User: The target is a virion structural protein: MANSFKLKTFDGSSTAANTDMTIYTCPASTEATIIGMSIANITTSQITVDVKVENNDGDNIFIIRDAPIPSGGTLIPVGGDQKLVLEASDLVKVQSDTANSADTALSVLEIS
The starting nanobody is: EVQLVESGGGLVQAGGSLRLSCVASGITIGKRQMAWYRQPPGNERDWVATIDKGKLNYADSVKGRFTVSRDNAKNTLYLQMNSLEPEDTATYYCWDDRDHIWGQGTLVTVSS

This is the structural model for those sequences.
Amino acid sequence: MANSFKLKTFDGSSTAANTDMTIYTCPASTEATIIGMSIANITTSQITVDVKVENNDGDNIFIIRDAPIPSGGTLIPVGGDQKLVLEASDLVKVQSDTANSADTALSVLEIS
Amino acid sequence: EVQLVESGGGLVQAGGSLRLSCVASGITIGKRQMAWYRQPPGNERDWVATIDKGKLNYADSVKGRFTVSRDNAKNTLYLQMNSLEPEDTATYYCWDDRDHIWGQGTLVTVSS
């Protein structure tokens, strides 16, 4: 059994508009706990973002839907007292209405 | 292992057309969200187009000029580029969203 802290990032300059971008795929034989997640608006205008988890069965569940982030702002969809537990193959996805817009950081504890 | 191999880049005059190909192995592209990105000389990589099943999305700078498609039988992703402009000069990369697999890139140079 191994415990590993990981940082997963998605460079906002690579953001596709109106498209779910995969931030993290939980590895095989692994359970993961998301310790924290931030999404920063790197543009000069307000953006709107969704955060979803896709489970292994293909269910897509919104953590955040249509959340506005003002210019220079940051959204914390997961943090503080709320923890998100993932099983193998579960996905964390982010969608922005704007290309080149959303720096995403995800801190994860993996137990394998 | 997963590999994405781009081809079809080259030198073309402004106003011309090129079709890029990305042959995949180790994954089935029809079940994946796939994308094209480009990196202009001396600049960061920018999103160009995404295909997920039947849903297509394009960066504003290429809408109406570029078309993404795929041939599932050949496991090949395509980017048809029409009305090329010097600003389209870049190395073009094929990308798989699920596992963030990049190809090696194919250089497109558009001269005036």
């Amino acid at each position: 059994m191994a415990n590993s802290f990981k940082l997963k990032t998605f460079d906002g300059s690579s953001t596709a508009a109106n498209t779910d971008m995969t931030i993290y795929t939980c590895p095989a034989s692994t359970e993961a706990t998301i310790i924290g997640m931030s999404i920063a608006n790197i543009t000069t205008s307000q953006i709107t973002v969704d955060v979803k988890v896709e489970n292994n069965d293909g269910d897509n569940i919104f953590i955040i839907r249509d959340a506005p982030i003002p210019s220079g702002g940051t959204l914390i969809p997961v943090g503080g007292d709320q923890k998100l537990v993932l099983e193998a193959s579960d996905l964390v996805k982010v969608q922005s209405d704007t290309a080149n817009s959303a720096d995403t950081a995800l801190s994860v504890l993996e137990i394998s | 292992e997963v590999q994405l191999v781009e081809s079809g880049g080259g030198l073309v005059q402004a106003g011309g057309s090129l079709r890029l190909s990305c042959v995949a192995s180790g994954i089935t592209i029809g079940k994946r969200q796939m994308a094209w990105y480009r990196q202009p000389p001396g600049n960061e990589r920018d999103w160009v187009a995404t295909i997920d099943k039947g849903k297509l999305n394009y960066a504003d700078s290429v809408k109406g000029r570029f078309t993404v498609s795929r041939d599932n039988a050949k496991n090949t992703l395509y980017l048809q580029m029409n009305s090329l402009e010097p600003e389209d000069t870049a190395t073009y990369y094929c990308w798989d969203d699920r596992d963030h697999i990049w190809g090696q890139g194919t250089l497109v140079t558009v001269s005036s």
How does it sit?

Expert: All structures and binding effects here are computed, not measured. Numbering runs sequentially along each chain. The binder's CDR3, through W95, D97, R98 and H100, meets target strand residues F10, M21, T22 and T25. Its Q33, Y37, W47, T50 and N57 mainly engage the target loop from S14 to D20.

User: Does T50→V + D97→N compromise recognition of the target?

Expert: No, predicted recognition improves, and this variant becomes the baseline. In CDR2, valine rests against target T19 as threonine did, without a hydroxyl. In CDR3, N97 keeps the hydrogen bonds to target T22 and adds the D20 backbone, but loses packing on M21 and T22. Binder D46 and W47 gain bonds to target S14. Neither replacement can be credited separately from this comparison.

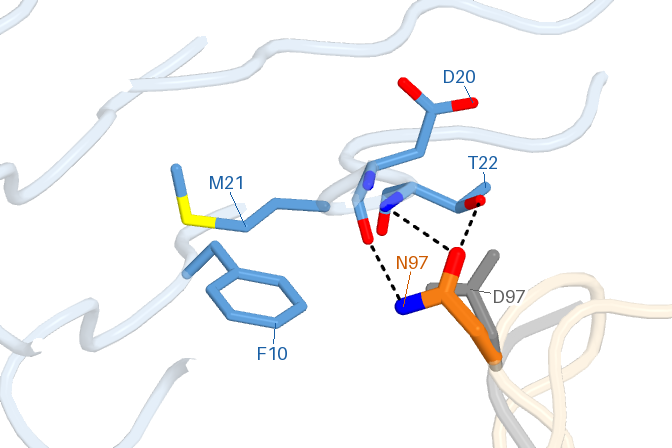
D97→N, old side chain gray and new orange, with target F10, D20, M21 and T22 in blue. The close-ups each come from a single predicted structure, whose polar contacts are dashed; some don't hold up in repeat predictions, and the text doesn't count them.

User: Quick question: does N57→H + D99→L make the binder bind better?

Expert: No, it is predicted to bind far worse, with no reliable pose. Binder N57 lay against target A16, while D99 only grazed target T25. Either replacement could be responsible.

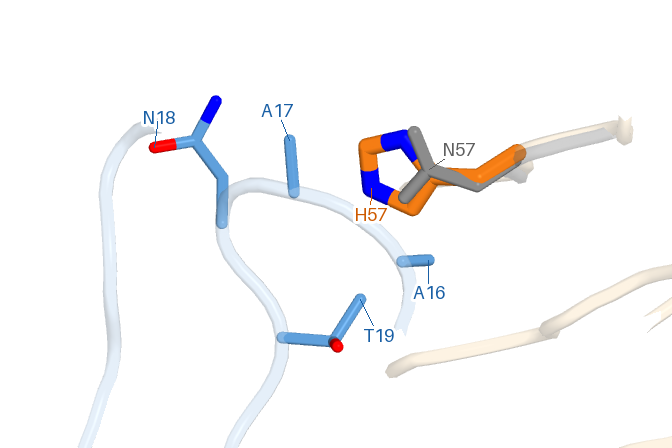
N57→H laid onto the earlier pose, near target A16 to T19.

User: Does R98→Y reduce binding?

Expert: Yes, predicted binding drops sharply, and no convincing pose emerges. Arginine bonded through its backbone to target T25 and leaned on L91. A rigid ring may fit poorly where that flexible chain lay.

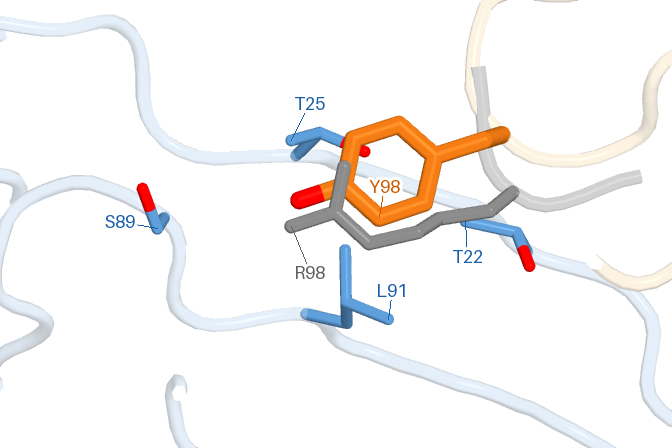
R98→Y near target T22, T25 and L91.

User: Does N97→D compromise recognition?

Expert: No, computed recognition improves. Aspartate gives up the bond to the target's D20 backbone, but keeps those to T22 and packs there again. Binder N57 also bonds to target T19. This new baseline differs from the start only by T50→V, so valine accounts for the gain over the start.

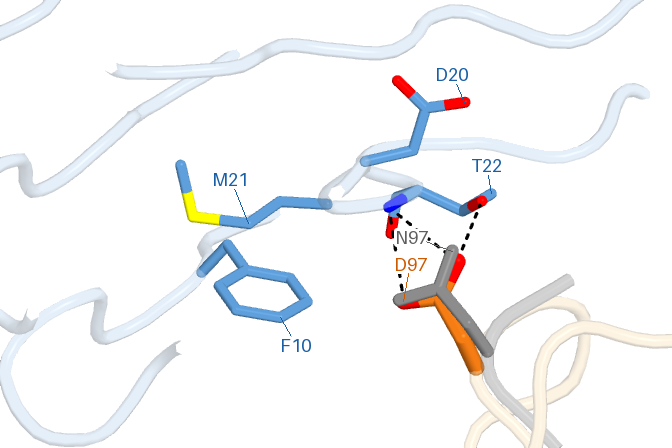
N97→D near target D20, M21 and T22.

User: Does M34→K + V50→T make it bind better?

Expert: No, modelled binding is far worse, and the pose changes. Position 50 goes from brushing target A16 and T19 to brushing N18. CDR1 position 34 has no lasting target contact either way. It usually points into a nanobody's core, so lysine may disturb the fold, though its effect is not isolated.

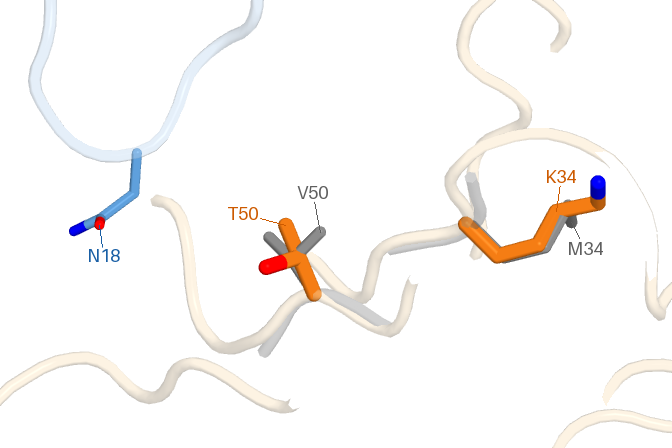
M34→K + V50→T near target N18, with the old binder laid onto the new pose.

User: Does D97→E + R98→Y reduce binding?

Expert: Yes, greatly, in the prediction. No dependable pose remains to show the former bonds to target T22 and T25. Tyrosine already did badly alone on an earlier baseline, so this says little about glutamate.

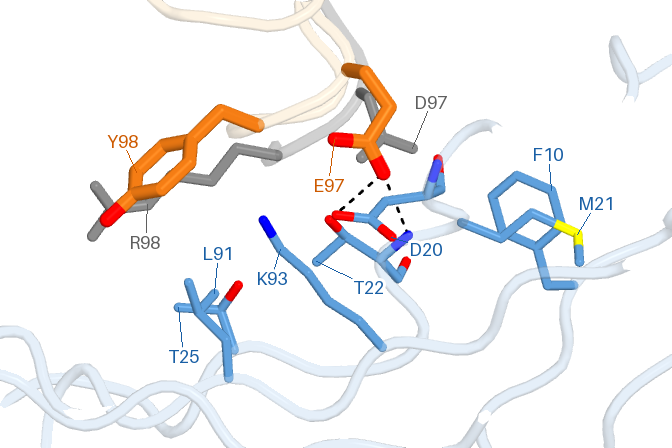
D97→E + R98→Y near target M21, T22, T25 and L91.

User: Does Q33→R + V50→Y compromise recognition?

Expert: Yes, predicted recognition suffers badly, and the binder sits differently. In CDR1, Q33 bonded to the target's D20 backbone. Arginine instead forms a salt bridge with D20 and bonds to target N18 and Q95, but approaches the target's positive K52. Tyrosine leaves target A16 and T19 for N18 and Q95. New contacts evidently need not compensate for losing the original arrangement.

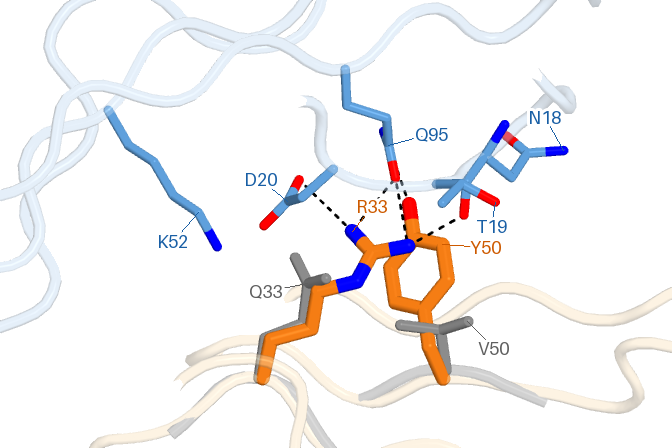
Q33→R + V50→Y near target N18, D20, K52 and Q95, with the old binder laid onto the new pose.

User: Does H100→Q improve binding?

Expert: No, it is expected to bind worse. Like histidine, glutamine packs against target F10 and bonds to the T22 backbone, so the contacts do not explain the loss. Perhaps a flat ring suits F10 better.

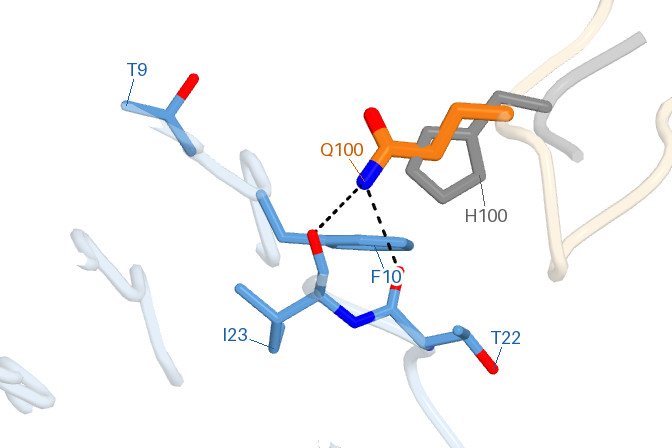
H100→Q near target F10 and T22.

User: Does V50→S reduce binding?

Expert: Yes, computed binding falls steeply. Serine skims target A16 and T19 much as valine did, but binder D46 and W47 lose their bonds to target S14, and W47 shifts toward target A17 and A99. Valine's nonpolar bulk may help seat the neighbouring framework.

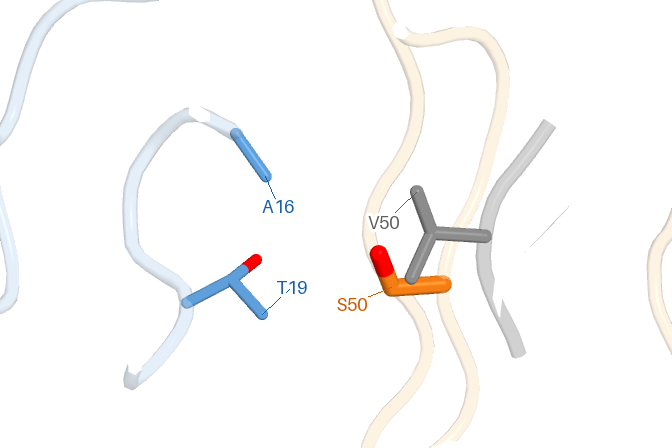
V50→S near target A16 and T19.

User: Does H100→L compromise recognition?

Expert: Yes, severely, as modelled. Leucine lies against target T22, but its side chain cannot hydrogen-bond, and it leaves F10. Binder W95 also loses target F10, while K55 and N57 lose their bonds to the target loop. A new salt bridge from binder R98 to target E54 does not make up for this.

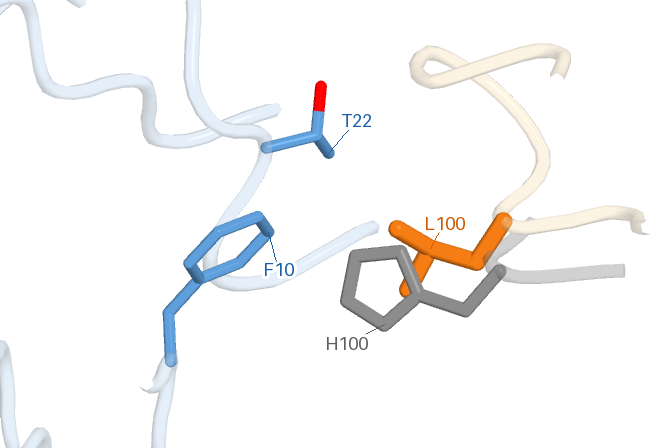
H100→L near target F10 and T22.

User: Does R98→T make it bind better?

Expert: No, predicted binding is worse. The backbone bond to target T25 survives, which suggests that arginine's side chain matters too, perhaps through its charge or its reach toward target L91.

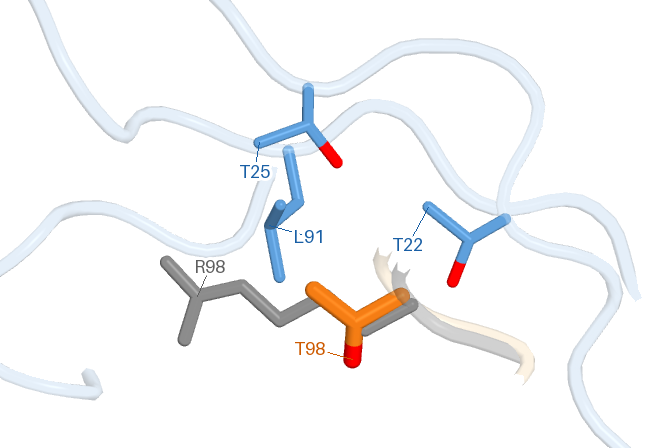
R98→T near target T22, T25 and L91.

User: Does H100→S reduce binding?

Expert: Yes, a large reduction is predicted. Serine makes no persistent contact, and is probably too short to reach target F10 and the T22 backbone as histidine does.

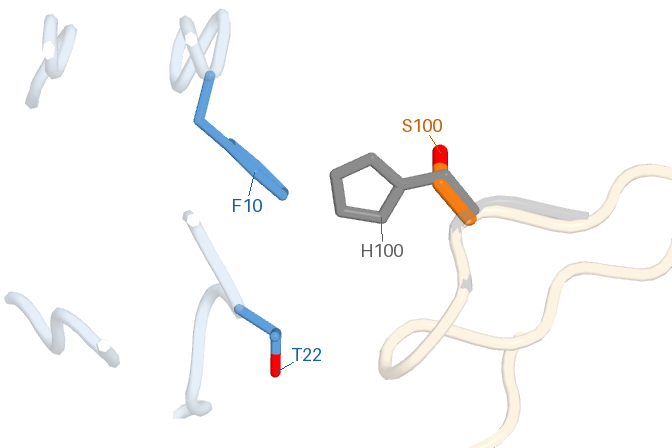
H100→S near target F10 and T22.

User: Does Q33→R alone compromise recognition?

Expert: Yes, heavily: the prediction finds no trustworthy pose. Glutamine packed against target D20 and bonded to its backbone. That fit seems to matter more than offering D20 an opposite charge.

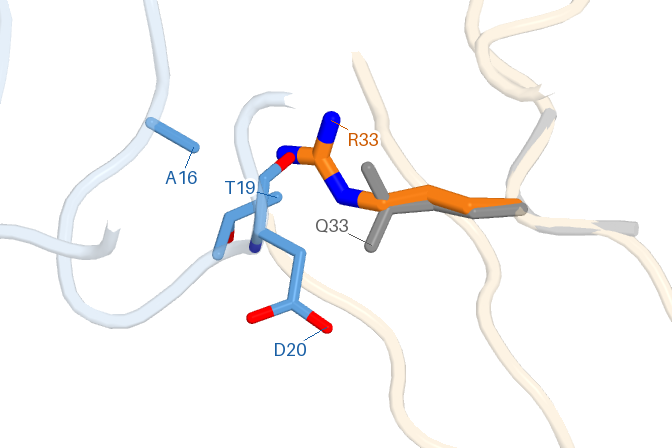
Q33→R laid onto the earlier pose, near target A16, T19 and D20.

User: Does K55→Y improve binding?

Expert: No, it is expected to bind much worse, without a settled pose. This CDR2 lysine bonded to the target's N18 backbone, and a stiff, uncharged ring may be unable to do the same.

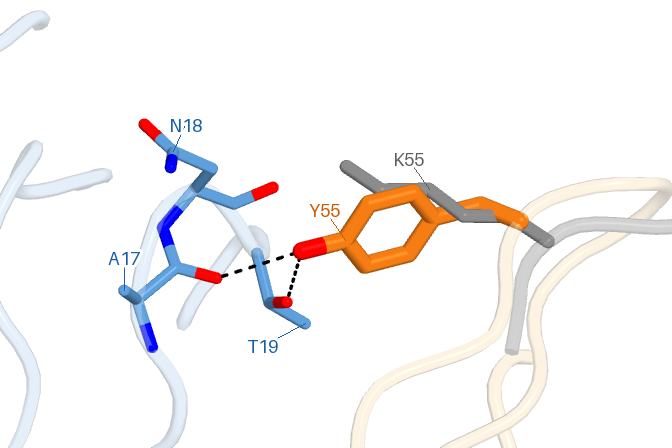
K55→Y near target A17, N18 and T19.

User: Does D52→Y reduce binding?

Expert: Yes, modelled binding drops greatly. Neither side chain contacts the target consistently from this CDR2 position, so the effect is probably indirect. Binder D46 and W47 lose their hold on target S14, and binder E44 nears the like-charged target D11.

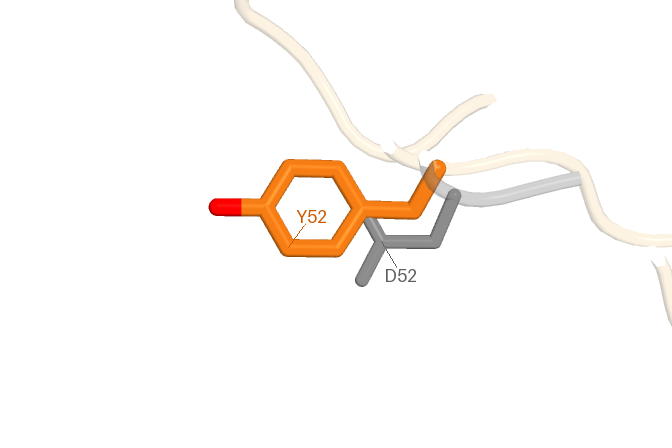
D52→Y, with no target residue close enough to draw.

User: Does R98→P compromise recognition?

Expert: Yes, predicted recognition is much poorer, although the backbone bond to target T25 persists. Binder K53 now approaches target K93, another positive charge. Proline may constrain CDR3 as well as removing arginine's side chain.

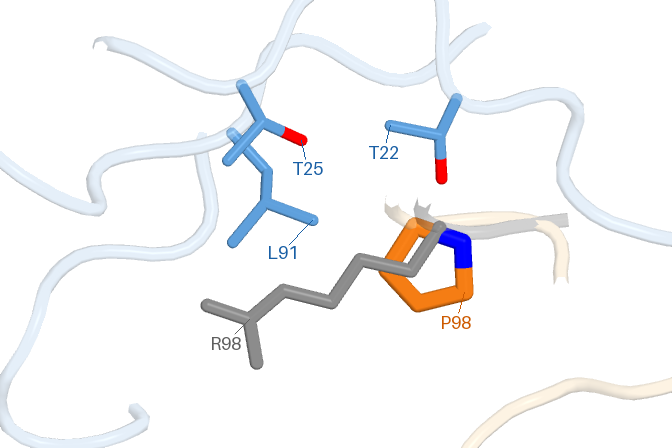
R98→P near target T22, T25 and L91.

User: Does N57→I make it bind better?

Expert: Yes, predicted binding goes up, and this becomes the baseline. Asparagine touched target A16 and hydrogen-bonded to T19, whereas isoleucine packs against T19. Threonine has a methyl group as well as a hydroxyl, and nonpolar contact seems to serve better here, as at binder position 50.

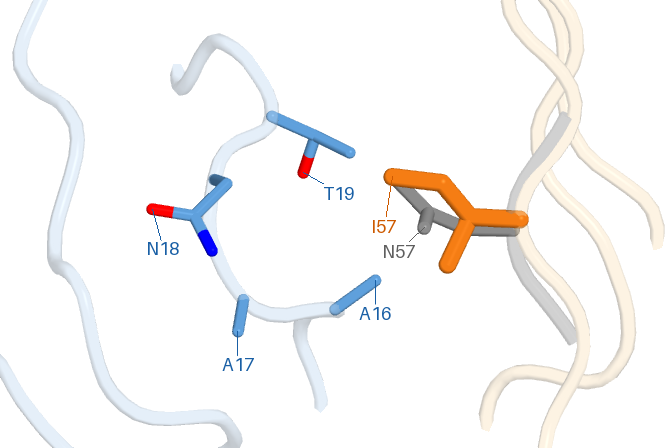
N57→I near target A16 to T19.

User: Does H100→Y reduce binding?

Expert: Yes, the computed loss is large, with no credible pose. Tyrosine is aromatic, but may be too long to lie against target F10 while bonding to the T22 backbone as histidine does.

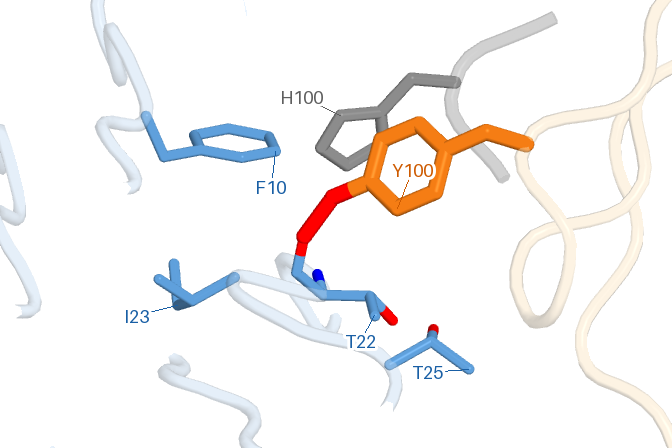
H100→Y near target F10, T22, I23 and T25.

User: Which design is best overall, and what does this target want?

Expert: The best carries T50→V + N57→I. It has a confidently modelled interface and is predicted to bind far better than the start: EVQLVESGGGLVQAGGSLRLSCVASGITIGKRQMAWYRQPPGNERDWVAVIDKGKLIYADSVKGRFTVSRDNAKNTLYLQMNSLEPEDTATYYCWDDRDHIWGQGTLVTVSS

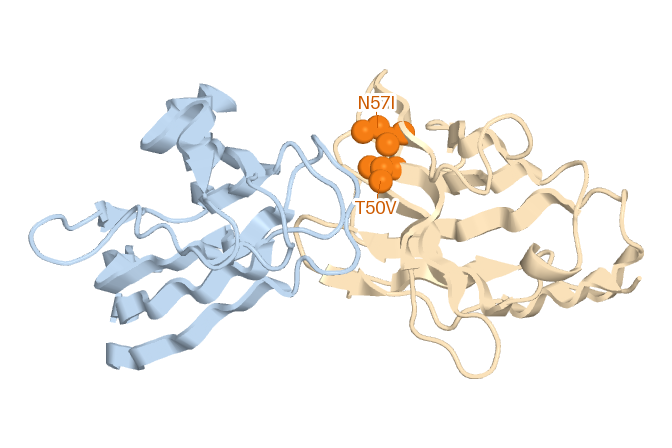
The final complex, target pale blue and binder pale orange, with the changed side chains as orange spheres.

The predictions favor branched, nonpolar side chains at binder positions 50 and 57, against target T19. Around them, they favor keeping Q33 for the target's D20 backbone and K55 for its N18 backbone. Binder Y37, R45, D46 and W47 hold target S14, though none is tested by replacement.

In CDR3, they favor aspartate over asparagine at 97 for target T22, and arginine at 98 beside target T25 and L91. At 100 they favor histidine, which bonds to the target's T22 backbone while joining binder W95 against target F10.

They disfavor serine at 50, arginine at 33, tyrosine at 52 or 55, and every replacement tried at 98 and 100. The modelled gains come from modest nonpolar replacements that leave the surrounding hydrogen bonds largely in place.